The target is a phage tail assembly protein from Pseudomonas.

Target sequence: MNTEAQTPKTNPNEFKLLEPIQAHGEPVLSVTLKRPTVRQCREIGQLPYRIEKDESVGLNLDVVVKYIIVCAGIPGSSVEQMDVTDLNTIGWALAGFFMASPKKQAEEAKAAMEAEASAG

Starting binder: SPPFTEEDVELLVKAQTALHQMLLFPEDPELRAQFERIYGRLDRRQRRVFARLAKITEKRVEKILSQ

Here is the predicted structure of the unmutated complex.
């Protein structure tokens, strides 16, 4: 899983598929993910991953399929054609839409800690 | 007061993330339970810091929802 910001020279939201899929009657060799809107997230109603009791993170592939439909703009029947390796790779990219940058979150936490220490 | 540590940063970030998820999906009881477990690990001092982060998180979600 890549936790860094997007690469400067390629589209990190574009994914080349191991095998072509059929979407709208045409072969598709890659998909590009757009961030879902809040309405789309609320319609799906779940995160594409689950935090386990031991705080490990696992994908919920049934929900990943729902996010691919709306984020890549392809029919569910097309997503069902995807290799499971592609689903896994794209699923982690989708999970990234719901996580703030680890560095930015740490910076915010440190700033909040400094502000609290100064107030005391 | 002892200085805040990297462990404090990690726990506060986990709490902030759990809050953000819970606010996005308010009908999911598992996300509420997750937040309550993480929030319960915070001591009094950490909770004061978290209150600042929670305001940021709530404003962020409010902005998204006002779309």
């Amino acid at each position: 899983m890549n936790t860094e910001a997007q690469t400067p020279k390629t589209n990190p939201n574009e994914f080349k598929l191991l095998e072509p899929i059929q979407a709208h009657g045409e072969p598709v060799l890659s998909v590009t993910l757009k961030r879902p809107t809040v309405r789309q997230c609320r319609e799906i109603g779940q995160l594409p991953y689950r935090i386990e009791k031991d705080e490990s993170v696992g994908l919920n592939l049934d929900v990943v399929v729902k996010y691919i439909i709306v984020c890549a703009g392809i029919p569910g029947s097309s997503v069902e054609q995807m290799d499971v390796t592609d689903l896994n790779t794209i699923g982690w990219a989708l999970a990234g839409f719901f996580m703030a940058s680890p560095k930015k979150q740490a910076e915010e936490a440190k700033a909040a800690m400094e502000a609290e220490a100064s107030a005391g | 007061s002892p200085p805040f540590t990297e462990e404090d940063v990690e726990l506060l970030v986990k709490a902030q993330t759990a809050l953000h998820q819970m606010l996005l999906f308010p009908e999911d009881p598992e996300l509420r339970a997750q937040f309550e477990r993480i929030y319960g690990r915070l001591d009094r001092r950490q909770r004061r810091v978290f209150a600042r982060l929670a305001k940021i998180t709530e404003k962020r979600v409010e902005k998204i929802l006002s779309q």

However plausible they seem, all the structures and binding effects here are predictions, not measurements.

Would I regret ordering the binder with E6->R and F25->S?

Prediction: Probably; binding gets far worse than for the reference (the best design so far, initially the starting binder), and the complex is uncertain. E6, in helix 1, pairs with target K110, which arginine could repel. Loop residue F25 nestles among target C41, G45, Q46, L47 and F98, a patch serine seems too small to fill.

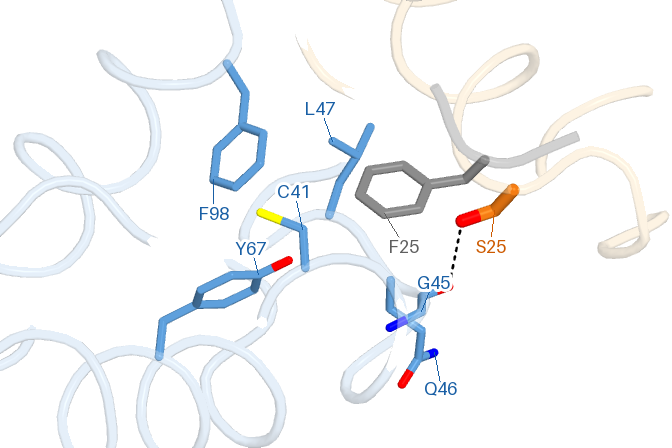
F25->S near target C41, L47 and F98, with the old side chain gray, the new one orange and target residues blue. In every panel, a dashed line is a polar contact in that particular model; the text follows the consensus of the predictions, so the two can differ.

With L31->N and L65->M, is this a stronger or weaker binder?

Prediction: Neither; it is comparable. In helix 2, N31 gives up leucine's contact with target L47, while in helix 3, M65 still rests against target V38. The reference stays.

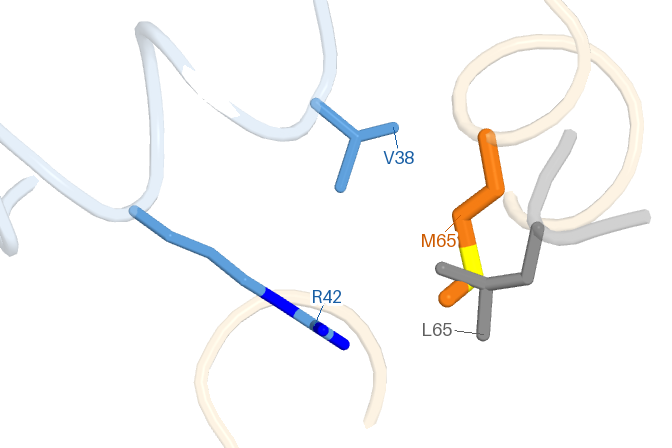
L65->M beside target V38 and R42.

Is the R52->F design going to bind worse?

Prediction: Yes, worse, with no reliable pose. R52, in helix 3, lies along target A112 and A115 and forms a salt bridge with E116. Phenylalanine cannot supply that charge, which probably explains the loss.

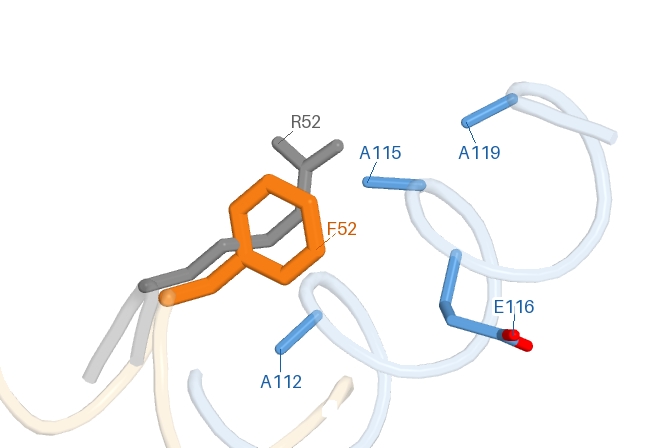
R52->F near target A112, A115 and E116.

Are Q16->M and Q21->K changes I'd regret?

Prediction: Probably; binding weakens and the pose becomes doubtful. These helix 1 glutamines hydrogen-bond to target E108 and Y49, respectively. Either amide may be the one that is missed.

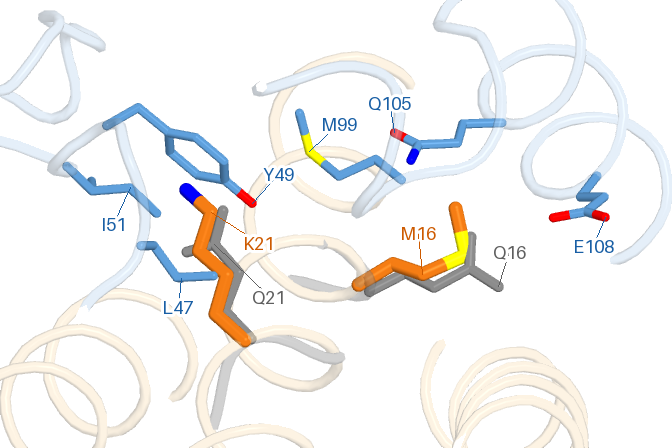
Q16->M and Q21->K near target L47, Y49 and E108.

If D28->N is made, is the binder stronger or weaker?

Prediction: Stronger, and it becomes the reference. Neither residue at this loop position consistently touches the target, so the cause is unclear. Removing the charge may help indirectly, as binder T17, F25 and I64 gain contacts with target Y49, R42 and F98, respectively.

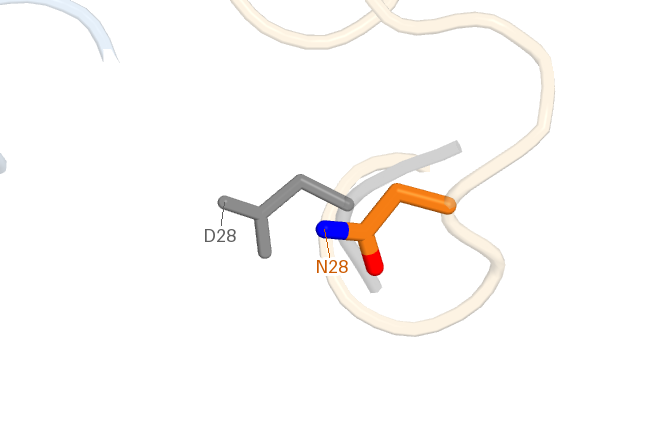
D28->N, with no target residue close enough to draw.

Will the design with E6->Y and R60->W bind worse?

Prediction: Yes, far worse, without a dependable pose. E6 has no lasting target contact in this reference, whereas R60, in helix 3, forms a salt bridge with target E108. That makes R60->W the likelier cause.

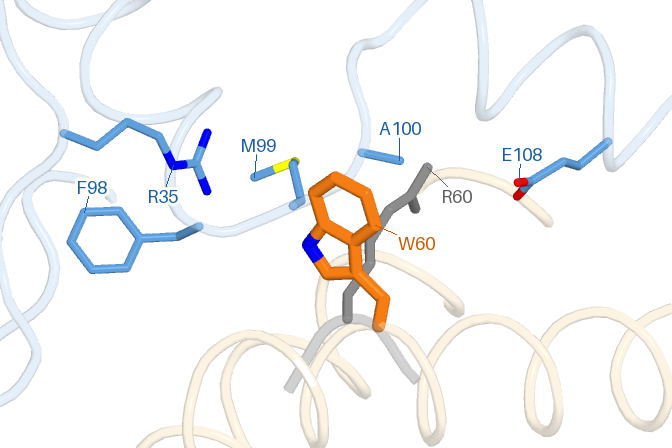
R60->W near target M99, A100 and E108.

Would I regret ordering F25->Y with V49->L?

Prediction: Probably; binding gets much worse and the placement is uncertain. F25 lies against target R42, G45, Q46 and L47, and V49, in helix 3, against target A112, M113 and E116. Both replacements are larger, so either might crowd its site.

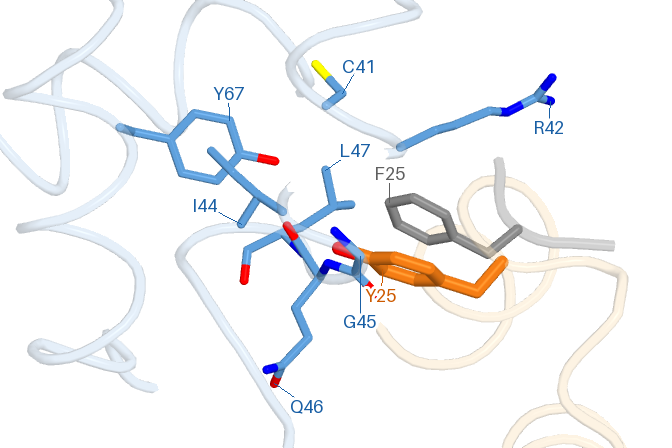
F25->Y, laid onto the reference pose, near target R42, G45 and L47.

Do T17->I and H20->R make a stronger or weaker binder?

Prediction: Weaker. In helix 1, I17 loses threonine's hydrogen bond to target Q105 and its contacts with Y49, I51 and V57. R20 keeps histidine's bond to the target's F98 backbone but loses the one to Y49 and the surrounding packing.

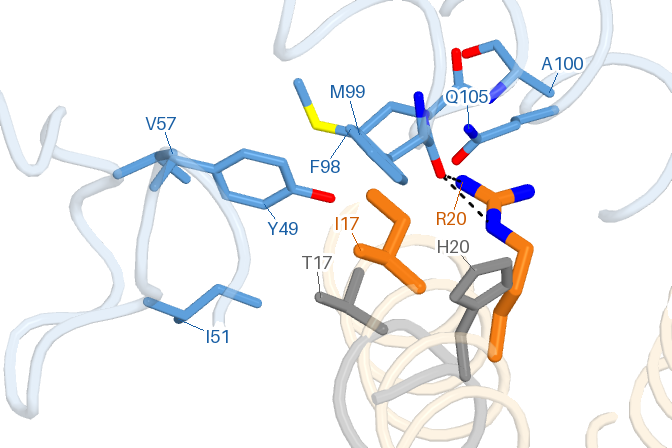
T17->I and H20->R near target Y49, F98 and Q105.

Is H20->R alone going to bind worse?

Prediction: Yes, worse. Here arginine loses histidine's hydrogen bonds to target Y49 and F98 and approaches the positively charged target R35. It seems too long for this site, and repulsion may add to the cost.

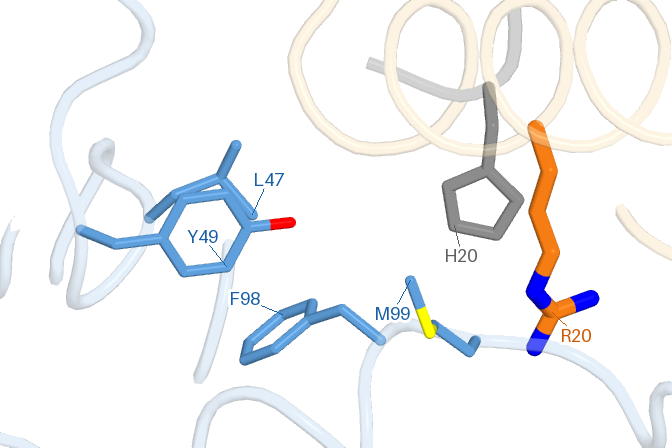
H20->R near target Y49, F98 and M99.

Is H20->N something I'd regret ordering?

Prediction: Not really; binding is about unchanged, and the reference stays. Asparagine gives up the ring's packing against target L47, F98 and M99 but preserves the hydrogen bonds to Y49 and the F98 backbone. Those bonds appear to matter more than the ring.

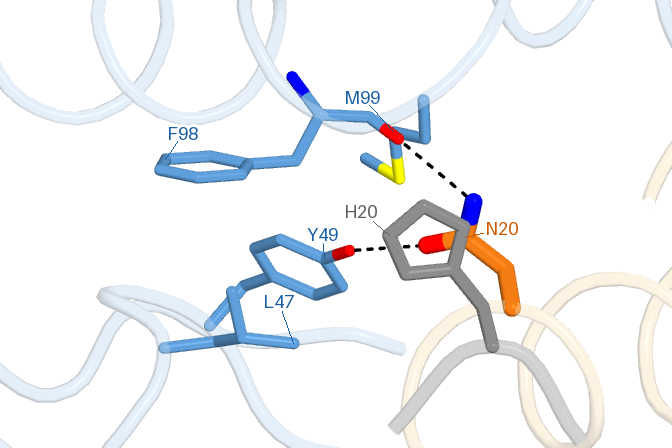
H20->N near target Y49 and F98.

With H20->N and F25->M together, is the binder stronger or weaker?

Prediction: Much stronger, making this the new reference. N20 keeps its hydrogen bonds, and M25 settles against target C41, G45, Q46 and L47. Since H20->N alone is neutral, the gain points to methionine, at least alongside N20. Its flexible chain may fit better than a rigid ring.

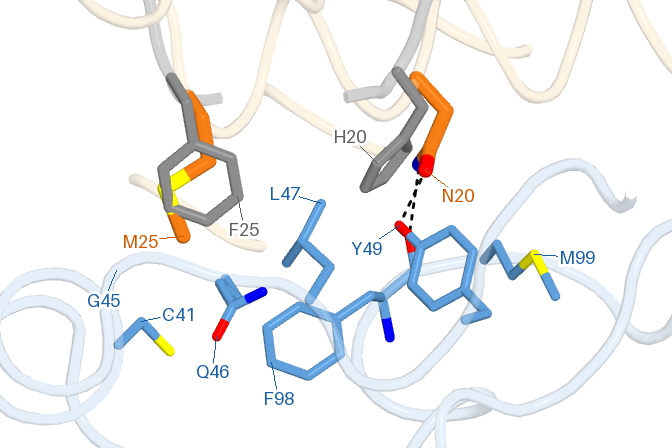
F25->M and H20->N near target C41, L47, Y49 and F98.

Will the R60->W design bind worse?

Prediction: Yes, far worse, and no trustworthy pose emerges. This change is damaging even without E6->Y, probably because tryptophan removes the salt bridge to target E108.

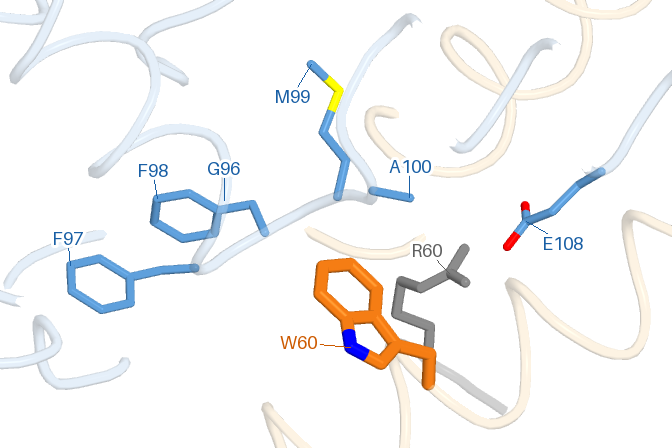
R60->W, laid onto the reference pose, near target F98, M99 and E108.

Would I regret R60->G combined with L65->V?

Prediction: Probably; binding drops sharply. G60 loses the bridge to target E108, and V65 loses leucine's faint contact with target V38. Glycine may also loosen helix 3. The changes are not separated, but the result again suggests that R60's charge matters.

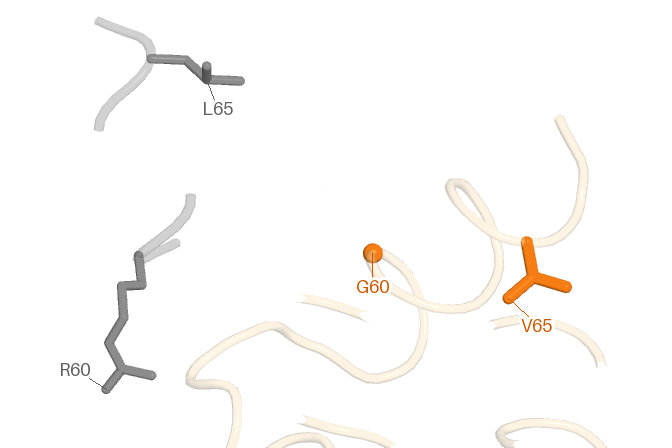
R60->G and L65->V, with the old binder laid onto the new pose and no target residue close enough to draw.

Would you call the design with N20->T and M25->F stronger or weaker?

Prediction: Much weaker. T20 only grazes target Y49 and F98, losing asparagine's hydrogen bonds. F25 still covers methionine's patch, but restoring it undoes the earlier gain, so threonine's share of the loss is unknown.

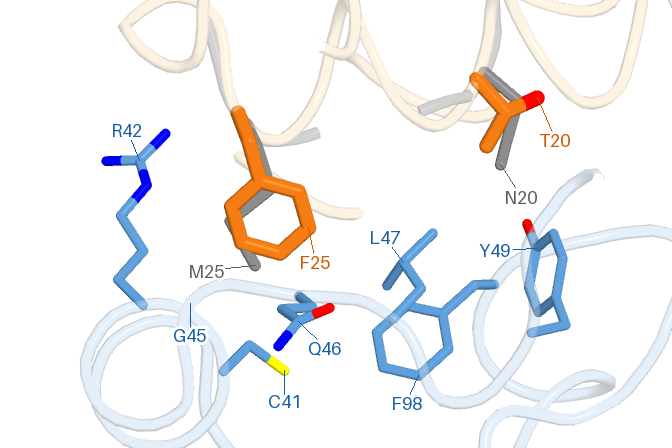
N20->T and M25->F near target C41, L47, Y49 and F98.

Is the design with P29->E and L31->Y going to bind worse?

Prediction: No, better, and it becomes the reference. In helix 2, position 29 stays off the target. L31 has no persistent contact in the previous reference, whereas Y31 leans on target L47 and hydrogen-bonds to its backbone. Binder N28 also gains a bond to the target's G45 backbone. Tyrosine is the more obvious contributor, though neither change is tested alone.

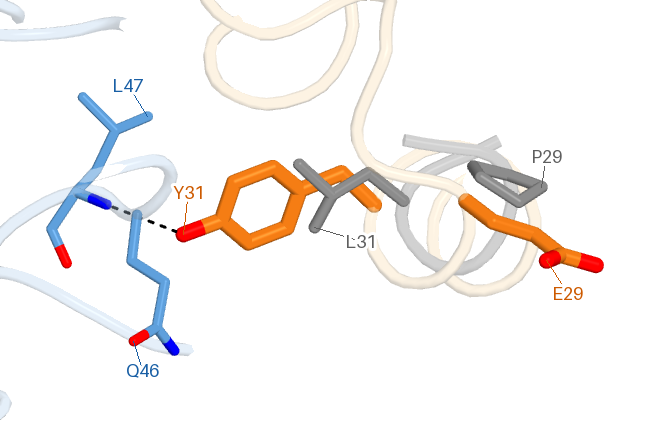
P29->E and L31->Y, shown with target Q46 and L47.

Is A18->F a change I'd regret?

Prediction: Probably; binding gets worse. A18, in helix 1, just brushes target I51. Phenylalanine presses against I51 and E55, but binder K14 and T17 lose contact with I51, and T17 with target Y49. The ring seems to displace its neighbors.

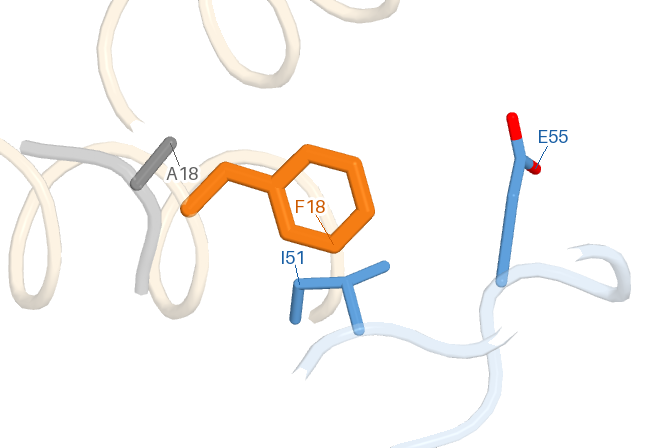
A18->F beside target I51 and E55.

If L24->G and Q67->Y are made, is the binder stronger or weaker?

Prediction: Far weaker, with the pose in doubt. L24, in helix 1, sits against target L47 and F98, where glycine would leave a gap. Terminal Q67 hydrogen-bonds to target R35, a bond tyrosine may not preserve. Either could contribute.

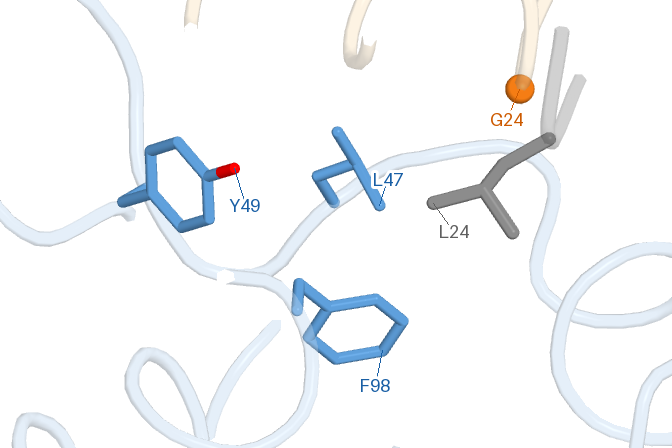
L24->G near target L47, Y49 and F98.

Will the design with L12->R and V49->A bind worse?

Prediction: Yes, far worse. R12, in helix 1, still touches target M113 but brings charge to a nonpolar contact. A49 no longer reaches target A112, and binder V9 loses M113. Together, the changes probably loosen this hydrophobic cluster.

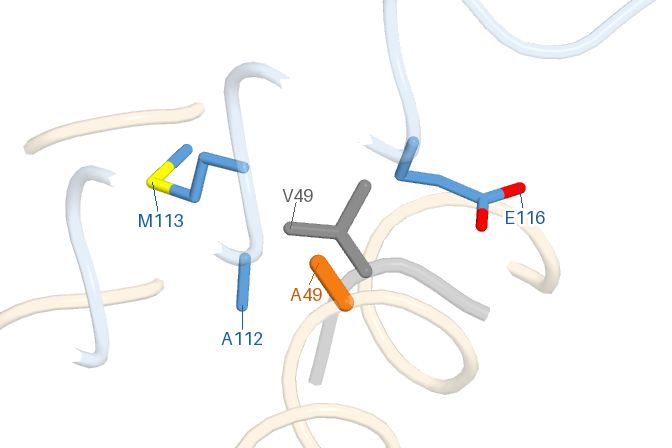
V49->A near target A112, M113 and E116, with the old binder laid onto the new pose.

The best design carries H20->N, F25->M, D28->N, P29->E and L31->Y, and is predicted to bind far better than the starting binder, with a confidently modelled interface.

Final binder: SPPFTEEDVELLVKAQTALNQMLLMPENEEYRAQFERIYGRLDRRQRRVFARLAKITEKRVEKILSQ

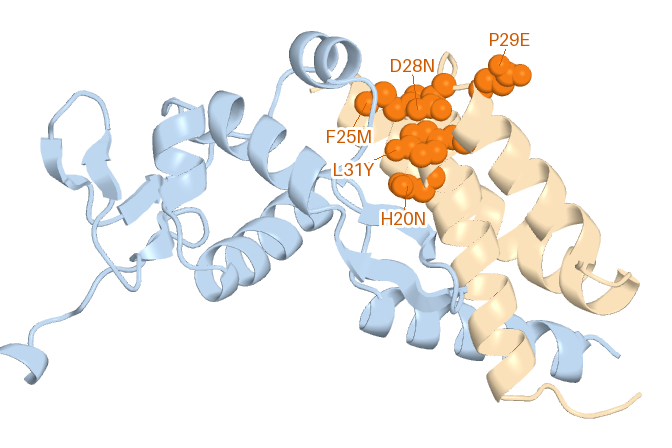
The whole final complex, with the target pale blue, the binder pale orange and the changed side chains as orange spheres.

Around target C41, L47 and F98, the predictions favor hydrophobic binder side chains, with flexible methionine at 25 and leucine at 24. Nearby, they favor neutral asparagine over aspartate at 28, and tyrosine at 31, tested together with E29. Position 20 suits a compact side chain, asparagine or histidine, that hydrogen-bonds to target Y49 and the F98 backbone.

Along the target's helix from Q105 to E116, they favor arginines at binder positions 52 and 60, opposite E116 and E108. They also support keeping binder L12 and V49 against target M113, and the hydrogen bonds of binder Q16, T17 and Q21, though these residues are only changed in combinations.

The predictions argue against aromatic replacements for those arginines, arginine at binder position 20, a bulky ring at 18, and shrinking the hydrophobic side chains that line the interface.